The target is peptidase M23 from Corynebacterium.

Target sequence: MITFDEAVEKVFHHRGPLAGAAETETHWLFSASRPDNSIGPTLVNRETGEIEQYDTNPKNWRPVLKQFRAQEPKQMPIPEEFYEEPEHIKAP

Starting antibody Fv, with heavy (H:) and light (L:) chains each numbered sequentially: VH: EVQLVESGGGLVQPGRSLRLSCTASGFKFKRRYMDWVRQAPGKGLEWVAEIRYSKGKIHTEYAESVKGRFTISRDDSKSIVYLQMNSLRTEDTALYYCTRGRVEIYLDDSSFFLDVWGKGTTVTVSS VL: DIQMTQSPSSVSASVGDRVTITCRASQSISSNLNWYQQKPGKAPKLLIYKANVLQSGVPSRFSGSGSGTDFTLTISSLQPEDFASYFCQQSYSSPLTFGGGTKVEME

Here is the predicted structure of the unmutated complex.
């Protein structure tokens, strides 16, 4: 229902600059250029266009990422205007 | 429009020095990986040097063939990358390309590639 | 250093042909392999990164495959604008190294 370009723009306004994305039939997963230790993974539902923002608790996001990986996601290039070089953070 | 424009090439004698410049425009230059790649006449591509940020600090790397003679540097306020080439040799004769590196994240993995190239500037080292 | 060996060094082909170029790394590089196209008198242009991801604006007739040490660039139906040299490049570890190139030329 929503396009990838629309999702990128939406997530950019939600999380700021992006350094990566992956696509399954149902979702996109975005990787922020500026990680925020207070929030977890950011997904977008491709049908509804809604951002699915997870918290930092591994109990909540680890099953979601495991399921996402199992679908063999396609790597999706981030458009130039939304891209920024990813930052290095001392602690994971 | 993303652009890289090299300058500073020319004809010089062995043992002399040249300074190449690469002016970047159309993108956020600060923190980006920037590389130099050269191509000798009729030959393949050879990576020369890279400048990047790692853990908030500038980091540089060089091909063994130029280490100790070439220095890569940057001026983020002007969006310029430099390649200072000292003690030039005839085997340094090449077309020198400025390139932009890009890191792309995929899940828990990453990739690196040279996504933008300038037209190059020619360096000829000949007696 | 990781050596990249391309084959063939040249190939003569006609428009419409399927062209396959191979690249072999001297050690495993996982999927950290990029492909560049260089037309005569022009700068290289990124075609494919991470073994199989097409750069924006690259025609779908180009595809990449492989992992570990053996990689392939395929042009499914050669077009007149595809006569060029092609270079693979590993980005697994410094120093970055390129293959020797493959010249695709008109038969």
């Amino acid at each position: 229902m929503i396009t990838f370009d629309e999702a990128v723009e939406k997530v950019f306004h939600h999380r700021g600059p992006l350094a990566g994305a992956a696509e399954t039939e149902t979702h996109w997963l975005f990787s922020a250029s500026r990680p925020d230790n207070s929030i977890g993974p950011t997904l977008v539902n491709r049908e509804t266009g809604e951002i699915e923002q997870y918290d930092t608790n591994p109990k909540n996001w680890r099953p979601v990422l495991k399921q996402f990986r199992a679908q063999e996601p396609k790597q999706m290039p981030i458009p130039e205007e939304f891209y920024e070089e990813p930052e290095h953070i001392k602690a994971p | 429009e993303v652009q890289l424009v090299e300058s500073g090439g020319g004809l010089v004698q062995p043992g002399r020095s040249l300074r190449l410049s690469c002016t970047a425009s159309g993108f956020k230059f600060k923190r980006r990986y920037m590389d130099w790649v050269r191509q000798a006449p009729g030959k393949g591509l050879e990576w020369v040097a890279e400048i990047r940020y790692s853990k908030g600090k500038i980091h540089t790397e060089y091909a063994e063939s130029v280490k100790g003679r070439f220095t890569i540097s940057r001026d983020d306020s002007k969006s310029i990358v430099y390649l200072q080439m000292n003690s030039l040799r005839t085997e340094d004769t090449a077309l020198y390309y400025c390139t932009r590196g890009r890191v792309e994240i995929y899940l828990d993995d990453s990739s690196f590639f040279l996504d933008v190239w300038g037209k190059g500037t020619t360096v000829t080292v000949s007696s | 250093d990781i050596q990249m060996t391309q084959s063939p060094s040249s190939v003569s082909a006609s428009v419409g042909d399927r062209v396959t170029i191979t690249c072999r790394a001297s050690q495993s590089i996982s999927s950290n392999l990029n492909w560049y196209q260089q037309k005569p008198g022009k700068a290289p242009k990124l075609l494919i990164y991470k073994a199989n991801v097409l750069q924006s604006g690259v025609p779908s007739r180009f595809s990449g495959s492989g992992s570990g040490t053996d990689f392939t660039l395929t042009i499914s139906s050669l077009q007149p604008e595809d006569f060029a040299s092609y270079f693979c490049q590993q980005s697994y570890s410094s120093p970055l190294t390129f293959g020797g190139g493959t010249k695709v030329e008109m038969e």

All structures and binding effects here are computed predictions, not experimental measurements.

## Mutant 1

H:I105F + H:Y106H is predicted to reduce affinity, so the starting design remains the parent. Both positions lie in CDR-H3. In the parent, H:I105 makes a main-chain hydrogen bond with target A19 and packs against A19, S31 and P86. H:Y106 rests on target A22, P73 and Q75 and hydrogen-bonds to the P73 backbone. The mutant cannot be placed reliably. Phenylalanine may be too bulky at the first site, or histidine too small and polar at the second.

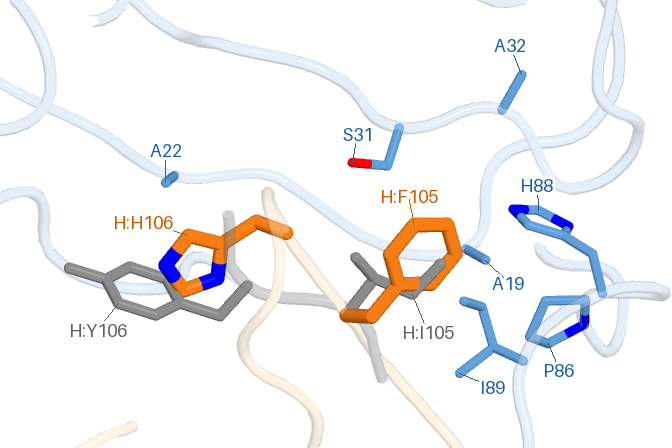
H:I105F + H:Y106H near target A19, A22, S31 and P86, with old side chains in gray, new ones in orange and target residues in blue. These views use one predicted model apiece and draw its polar contacts as dashes; the text goes by what most predictions agree on, which may be fewer bonds.

## Mutant 2

Versus the parent, H:E104M + H:D108E is predicted to be a far weaker binder. In the parent's CDR-H3, H:E104 hydrogen-bonds to the backbone of target I78, and H:D108 forms a salt bridge with target R69. Methionine removes the first carboxylate, while glutamate extends the second by a carbon. Either could disrupt a polar contact, but the mutant's binding geometry is too uncertain to show which.

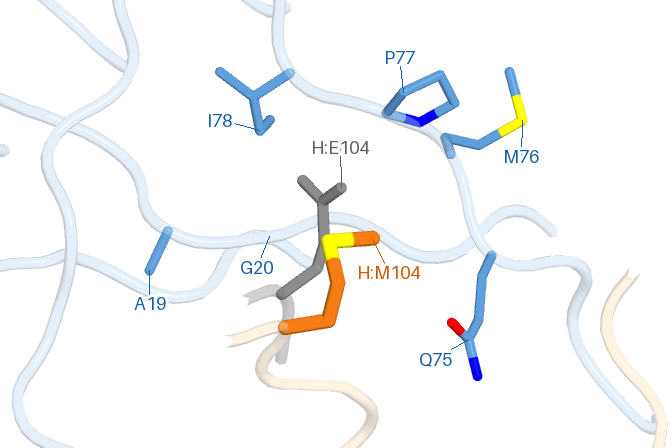
H:E104M beside target Q75, M76, P77 and I78.

## Mutant 3

H:Y106F + L:L54Y is expected to bind the target better and becomes the parent. Without the hydroxyl, H:F106 gives up the hydrogen bond to target P73, yet it still packs against A22, P73 and Q75 and adds K74. Nearby, H:E104 gains a hydrogen bond to target Q75. In CDR-L2, L:Y54 only grazes target P77, as the leucine does. The contacts suggest that a nonpolar ring seats better at H:106, though the two mutations are not tested separately.

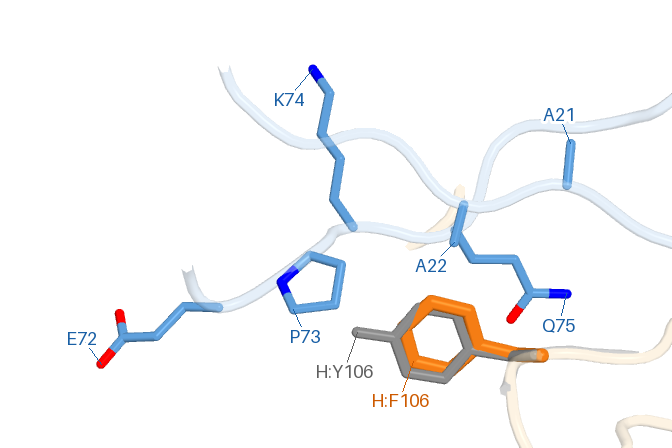
H:Y106F among target A22, P73, K74 and Q75.

## Mutant 4

The prediction for H:R102V + H:L107I is a large loss of affinity. In the parent's CDR-H3, H:R102 hydrogen-bonds to the backbone of target I78 and lies against Y83, while H:L107 contacts target F68. Valine has neither the reach nor the side-chain donors of arginine, and isoleucine moves a branch closer to the backbone. With no dependable model of this complex, the pair alone cannot show where the cost lies.

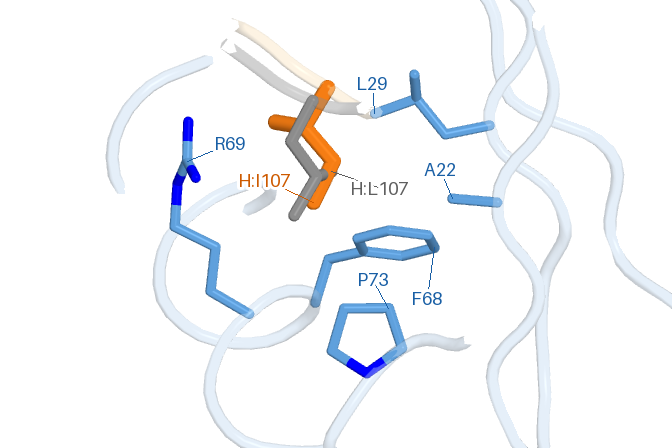
H:L107I near target L29, F68, R69 and P73.

## Mutant 5

Against the parent, H:R31N + H:V103L is modelled as the weaker binder. Position H:31, in CDR-H1, only brushes target E85 with either residue. In CDR-H3, H:V103 fits against target E85, P86 and I89. Leucine retains the backbone hydrogen bond to target Y83 but packs only against P86, and neighbouring H:E104 loses its bond to target I78. The longer side chain may push this stretch of the loop out of place.

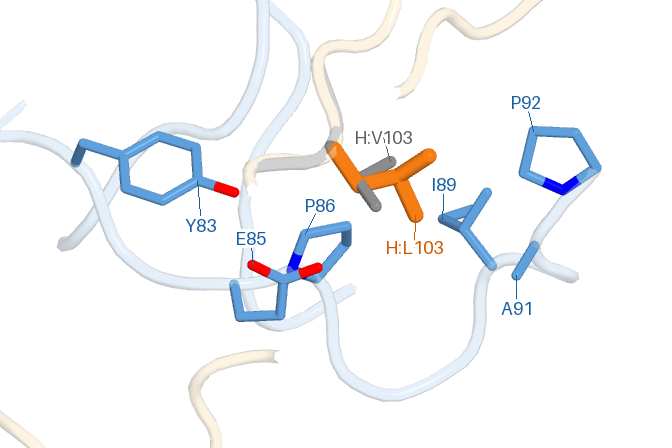
H:V103L beside target Y83, E85, P86 and I89.

## Mutant 6

H:V103L alone is predicted to bind far worse. The backbone bond to target Y83 survives, as does packing with P86 and I89, but leucine trades E85 for A91. Framework residue H:V2 also loses contact with target E80. This isolates leucine as harmful and suggests that the site suits valine's compact, beta-branched shape. The contacts do not explain why the penalty is milder alongside H:R31N.

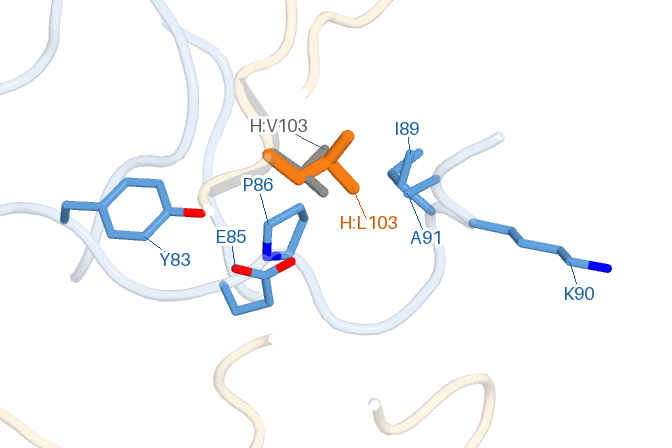
H:V103L with target Y83, E85, P86, I89 and A91.

## Mutant 7

H:I105Q + L:S94V is computed to be roughly neutral for affinity and is not carried forward. H:Q105 keeps the main-chain bond to target A19 and the packing with P86. It stops packing against A19 and S31, but bonds to S31 through its backbone and also to the backbones of target H88 and K90. In CDR-L3, either residue at L:94 makes only marginal contact with target P92.

Elsewhere, H:R31 and H:R32 gain contacts with target E85, H:F106 loses target P73 and K74, and H:L107 shifts from target F68 to L29. New polar contacts plausibly offset lost packing.

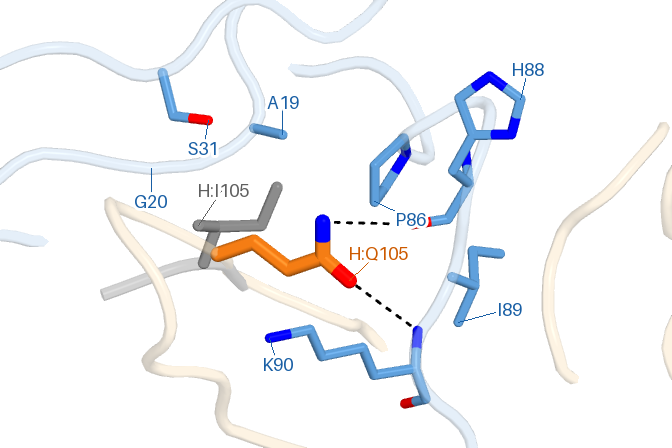
H:I105Q among target A19, S31, P86, H88 and K90.

## Mutant 8

Compared with the parent, L:L96F is predicted to be the stronger binder, and it is carried forward. This CDR-L3 position packs against target P92 before and after the mutation, while H:F112 loses its own contact with that proline. Aromatic faces pair well with proline rings, so L:F96 may cover P92 well enough to outweigh the loss.

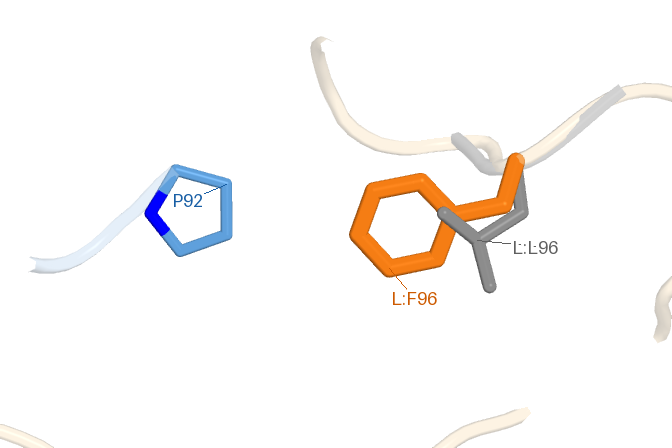
L:L96F next to target P92.

## Mutant 9

H:R52G is expected to bind worse than the new parent. Neither residue at this CDR-H2 position holds a persistent contact with the target, and the only change is added packing of H:R32 against target E85. The contacts therefore do not explain the result. Glycine may loosen the loop or remove support for its neighbours.

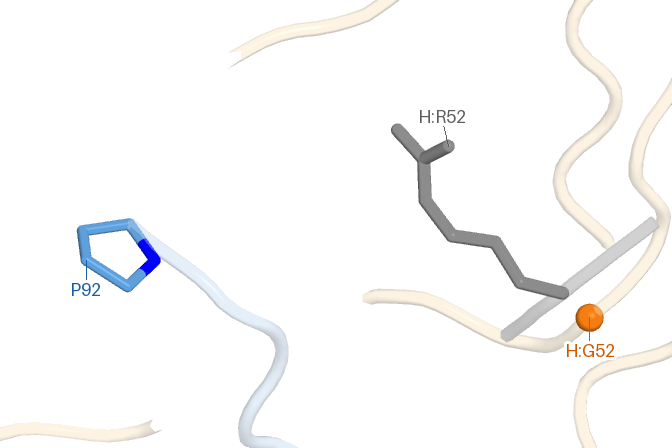
H:R52G shown with target P92.

## Mutant 10

H:L107I has little predicted effect on affinity, and the parent keeps leucine. H:L107 lies against target F68, R69 and P73. Isoleucine retains F68 and P73, leaves R69 and picks up A22 and L29. This largely hydrophobic patch appears to accept either isomer, which points toward H:R102V as the main liability in mutant 4.

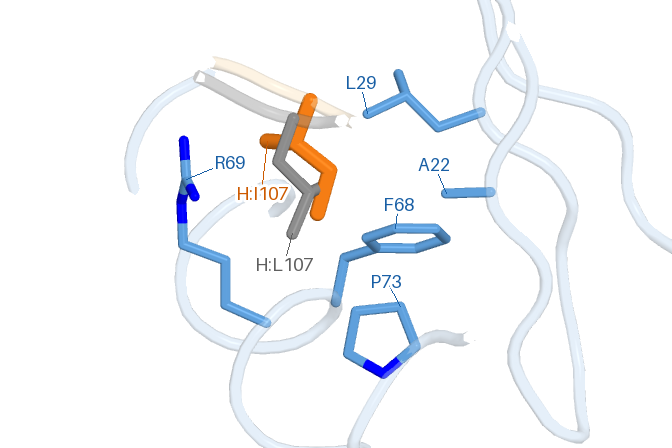
H:L107I among target A22, L29, F68, R69 and P73.

## Mutant 11

Relative to the parent, H:S111A is computed to be the weaker binder. This CDR-H3 serine hydrogen-bonds to target Q75, whereas alanine scarcely reaches it. Since the mutation removes only a hydroxyl, the lost bond is the likely cause. Target Q75 also meets H:E104 and H:F106, so the serine belongs to a cluster of contacts around one residue.

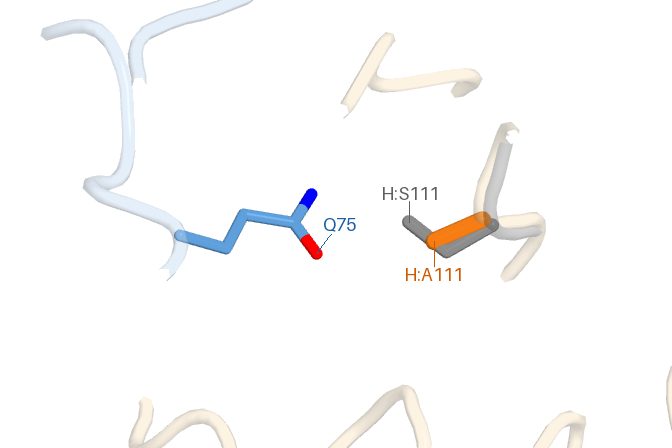
H:S111A beside target Q75.

## Mutant 12

H:R52G + H:Y53W binds worse in the prediction. These adjacent CDR-H2 positions have no stable target contact before or after mutation, so the interface offers no direct explanation. H:R52G is already unfavourable alone, and the larger ring at H:53 does not rescue it.

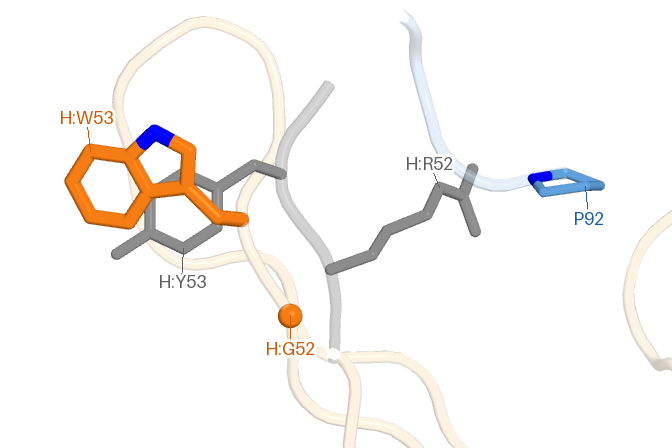
H:R52G + H:Y53W shown with target P92.

## Mutant 13

H:F106N is predicted to reduce affinity sharply. The phenyl ring spans target A22, P73, K74 and Q75, while asparagine only skims A22 and Q75. Neighbouring H:L107 also loses target P73 and gains L29. A short amide probably leaves this surface uncovered, and the ring may additionally help to position the rest of the loop.

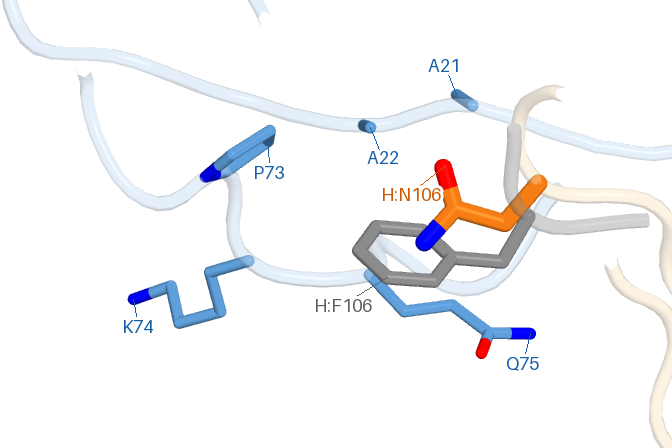
H:F106N among target A22, P73, K74 and Q75.

## Mutant 14

Versus the parent, H:R32L + H:R102I is expected to be much the weaker binder. Both arginines pack against target Y83. H:R32, in CDR-H1, also forms a salt bridge with target E85, and H:R102 bonds to the backbone of target I78. The mutant has no trustworthy placement, but aliphatic side chains can make neither polar interaction. Removing two positive charges beside an acidic stretch of the target probably adds to the cost.

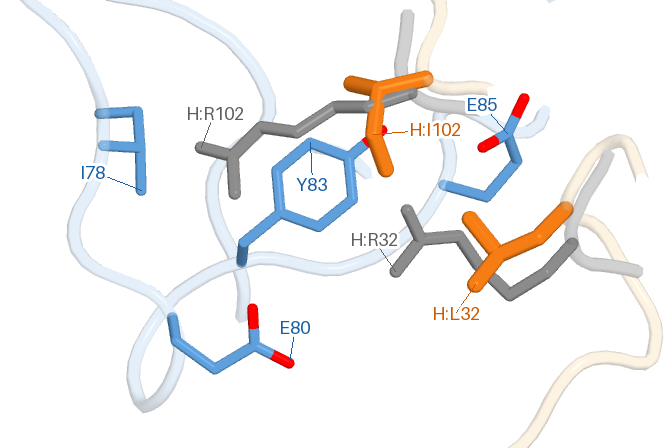
H:R32L + H:R102I laid onto the parent's pose, near target I78, E80, Y83 and E85.

## Mutant 15

H:R102V alone is modelled to bind worse. Valine still packs against target Y83 but loses the hydrogen bond to the I78 backbone, suggesting that packing is only part of arginine's role. The drop is smaller than in mutant 4, although that mutant both includes H:L107I and comes from an earlier parent.

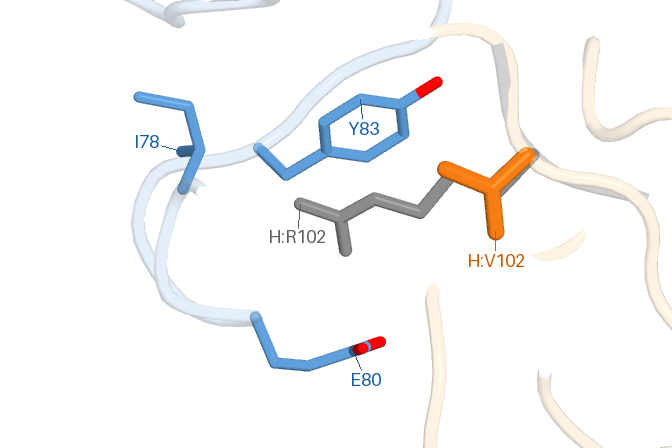
H:R102V near target I78, E80 and Y83.

## Mutant 16

For H:L107F + L:F96L, the computed effect is a large fall in affinity. H:F107 keeps contact with target F68, R69 and P73 and adds L29, while the restored L:L96 has no lasting hold on target P92. Undoing the favourable mutation of mutant 8 probably explains part of the fall. The larger ring at H:107 may also fit poorly despite its added contact, but its effect is not isolated.

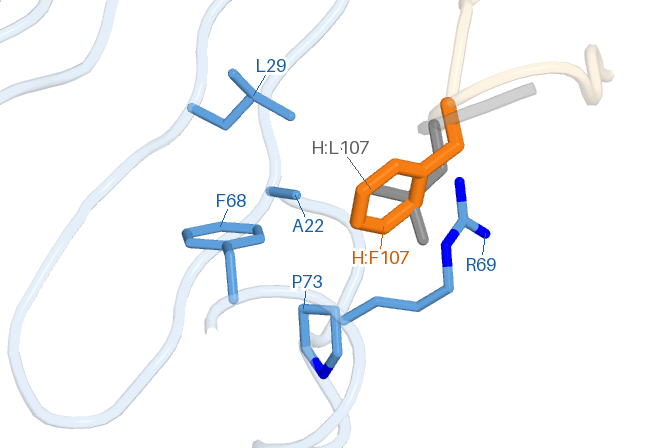
H:L107F among target L29, F68, R69 and P73.

## Mutant 17

Against the parent, H:R102K + H:S111Y is predicted to be the weaker binder. Lysine preserves the charge and the packing with target Y83, but not the bond to I78. H:Y111 loses serine's bond to target Q75 and finds no consistent replacement. A new salt bridge between H:R32 and target E80 apparently fails to compensate, and either mutation could contribute.

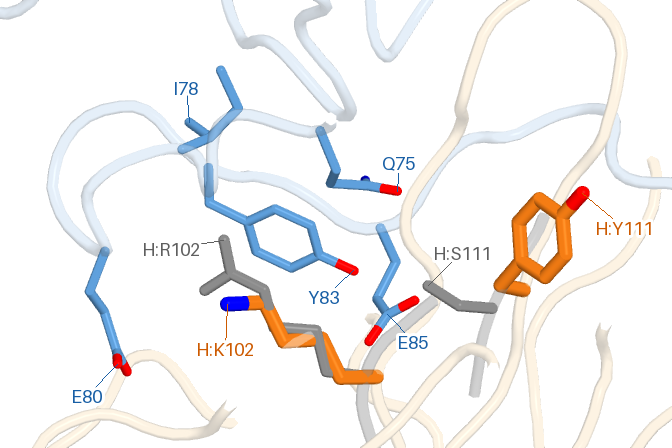
H:R102K + H:S111Y near target Q75, I78, E80 and Y83.

## Mutant 18

H:R102H is expected to bind the target worse. Histidine lies against target Y83 without bonding to I78. H:R32 gains a salt bridge with target E80 and H:E104 gains packing with target Q75, yet the parent stays ahead. Valine, lysine and histidine all keep Y83 and lose I78, which suggests that arginine's long reach and guanidinium donors are what matter.

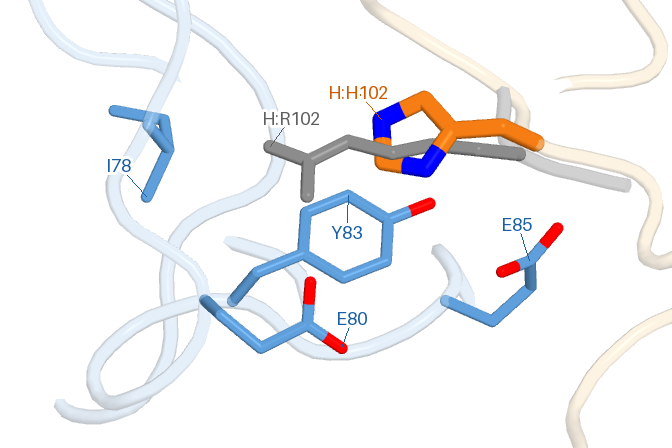
H:R102H near target I78, E80, Y83 and E85.

## The best design and what the target favours

The best design is mutant 8, which carries H:Y106F + L:L54Y + L:L96F. It is predicted to bind far better than the start, with moderate confidence in the modelled interface.

Final sequence: VH: EVQLVESGGGLVQPGRSLRLSCTASGFKFKRRYMDWVRQAPGKGLEWVAEIRYSKGKIHTEYAESVKGRFTISRDDSKSIVYLQMNSLRTEDTALYYCTRGRVEIFLDDSSFFLDVWGKGTTVTVSS VL: DIQMTQSPSSVSASVGDRVTITCRASQSISSNLNWYQQKPGKAPKLLIYKANVYQSGVPSRFSGSGSGTDFTLTISSLQPEDFASYFCQQSYSSPFTFGGGTKVEME

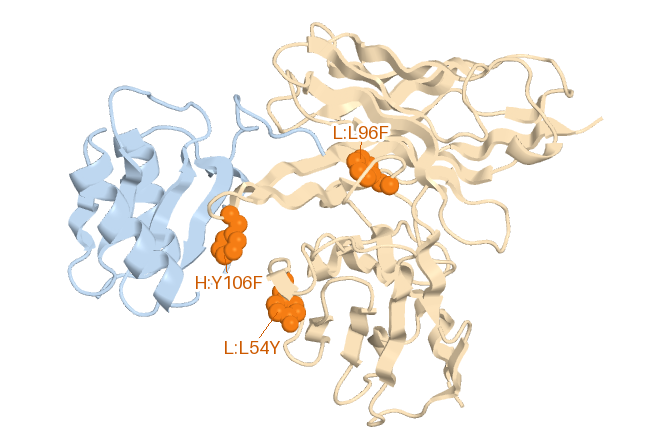
The whole final complex, with the target pale blue, the binder pale orange and side chains that differ from the start as orange spheres.

CDR-H3 carries most of the interface. For packing, the predictions favour compact valine at H:103 against target E85 and P86, phenylalanine at H:106 across target A22 and P73 to Q75, and leucine or isoleucine at H:107 against target F68. H:105 pairs with the backbone of target A19 and appears to accept isoleucine or glutamine. On the light chain, phenylalanine is favoured at L:96 against target P92, while the separate value of L:Y54 is unknown.

For polar contacts, the predictions favour arginine at H:102 to reach the backbone of target I78, and serine at H:111 to bond with target Q75. H:E104 bonds to both of these target residues. The best design also pairs H:K28, H:R32 and H:R100 with target E84, E85 and E80 respectively, and H:D108 with target R69, though none of these salt bridges is tested alone.

The predictions argue against replacing H:R102, lengthening H:V103 to leucine, putting a small polar residue at H:106, removing the H:S111 hydroxyl, or placing glycine at H:52, even though that position has no stable target contact.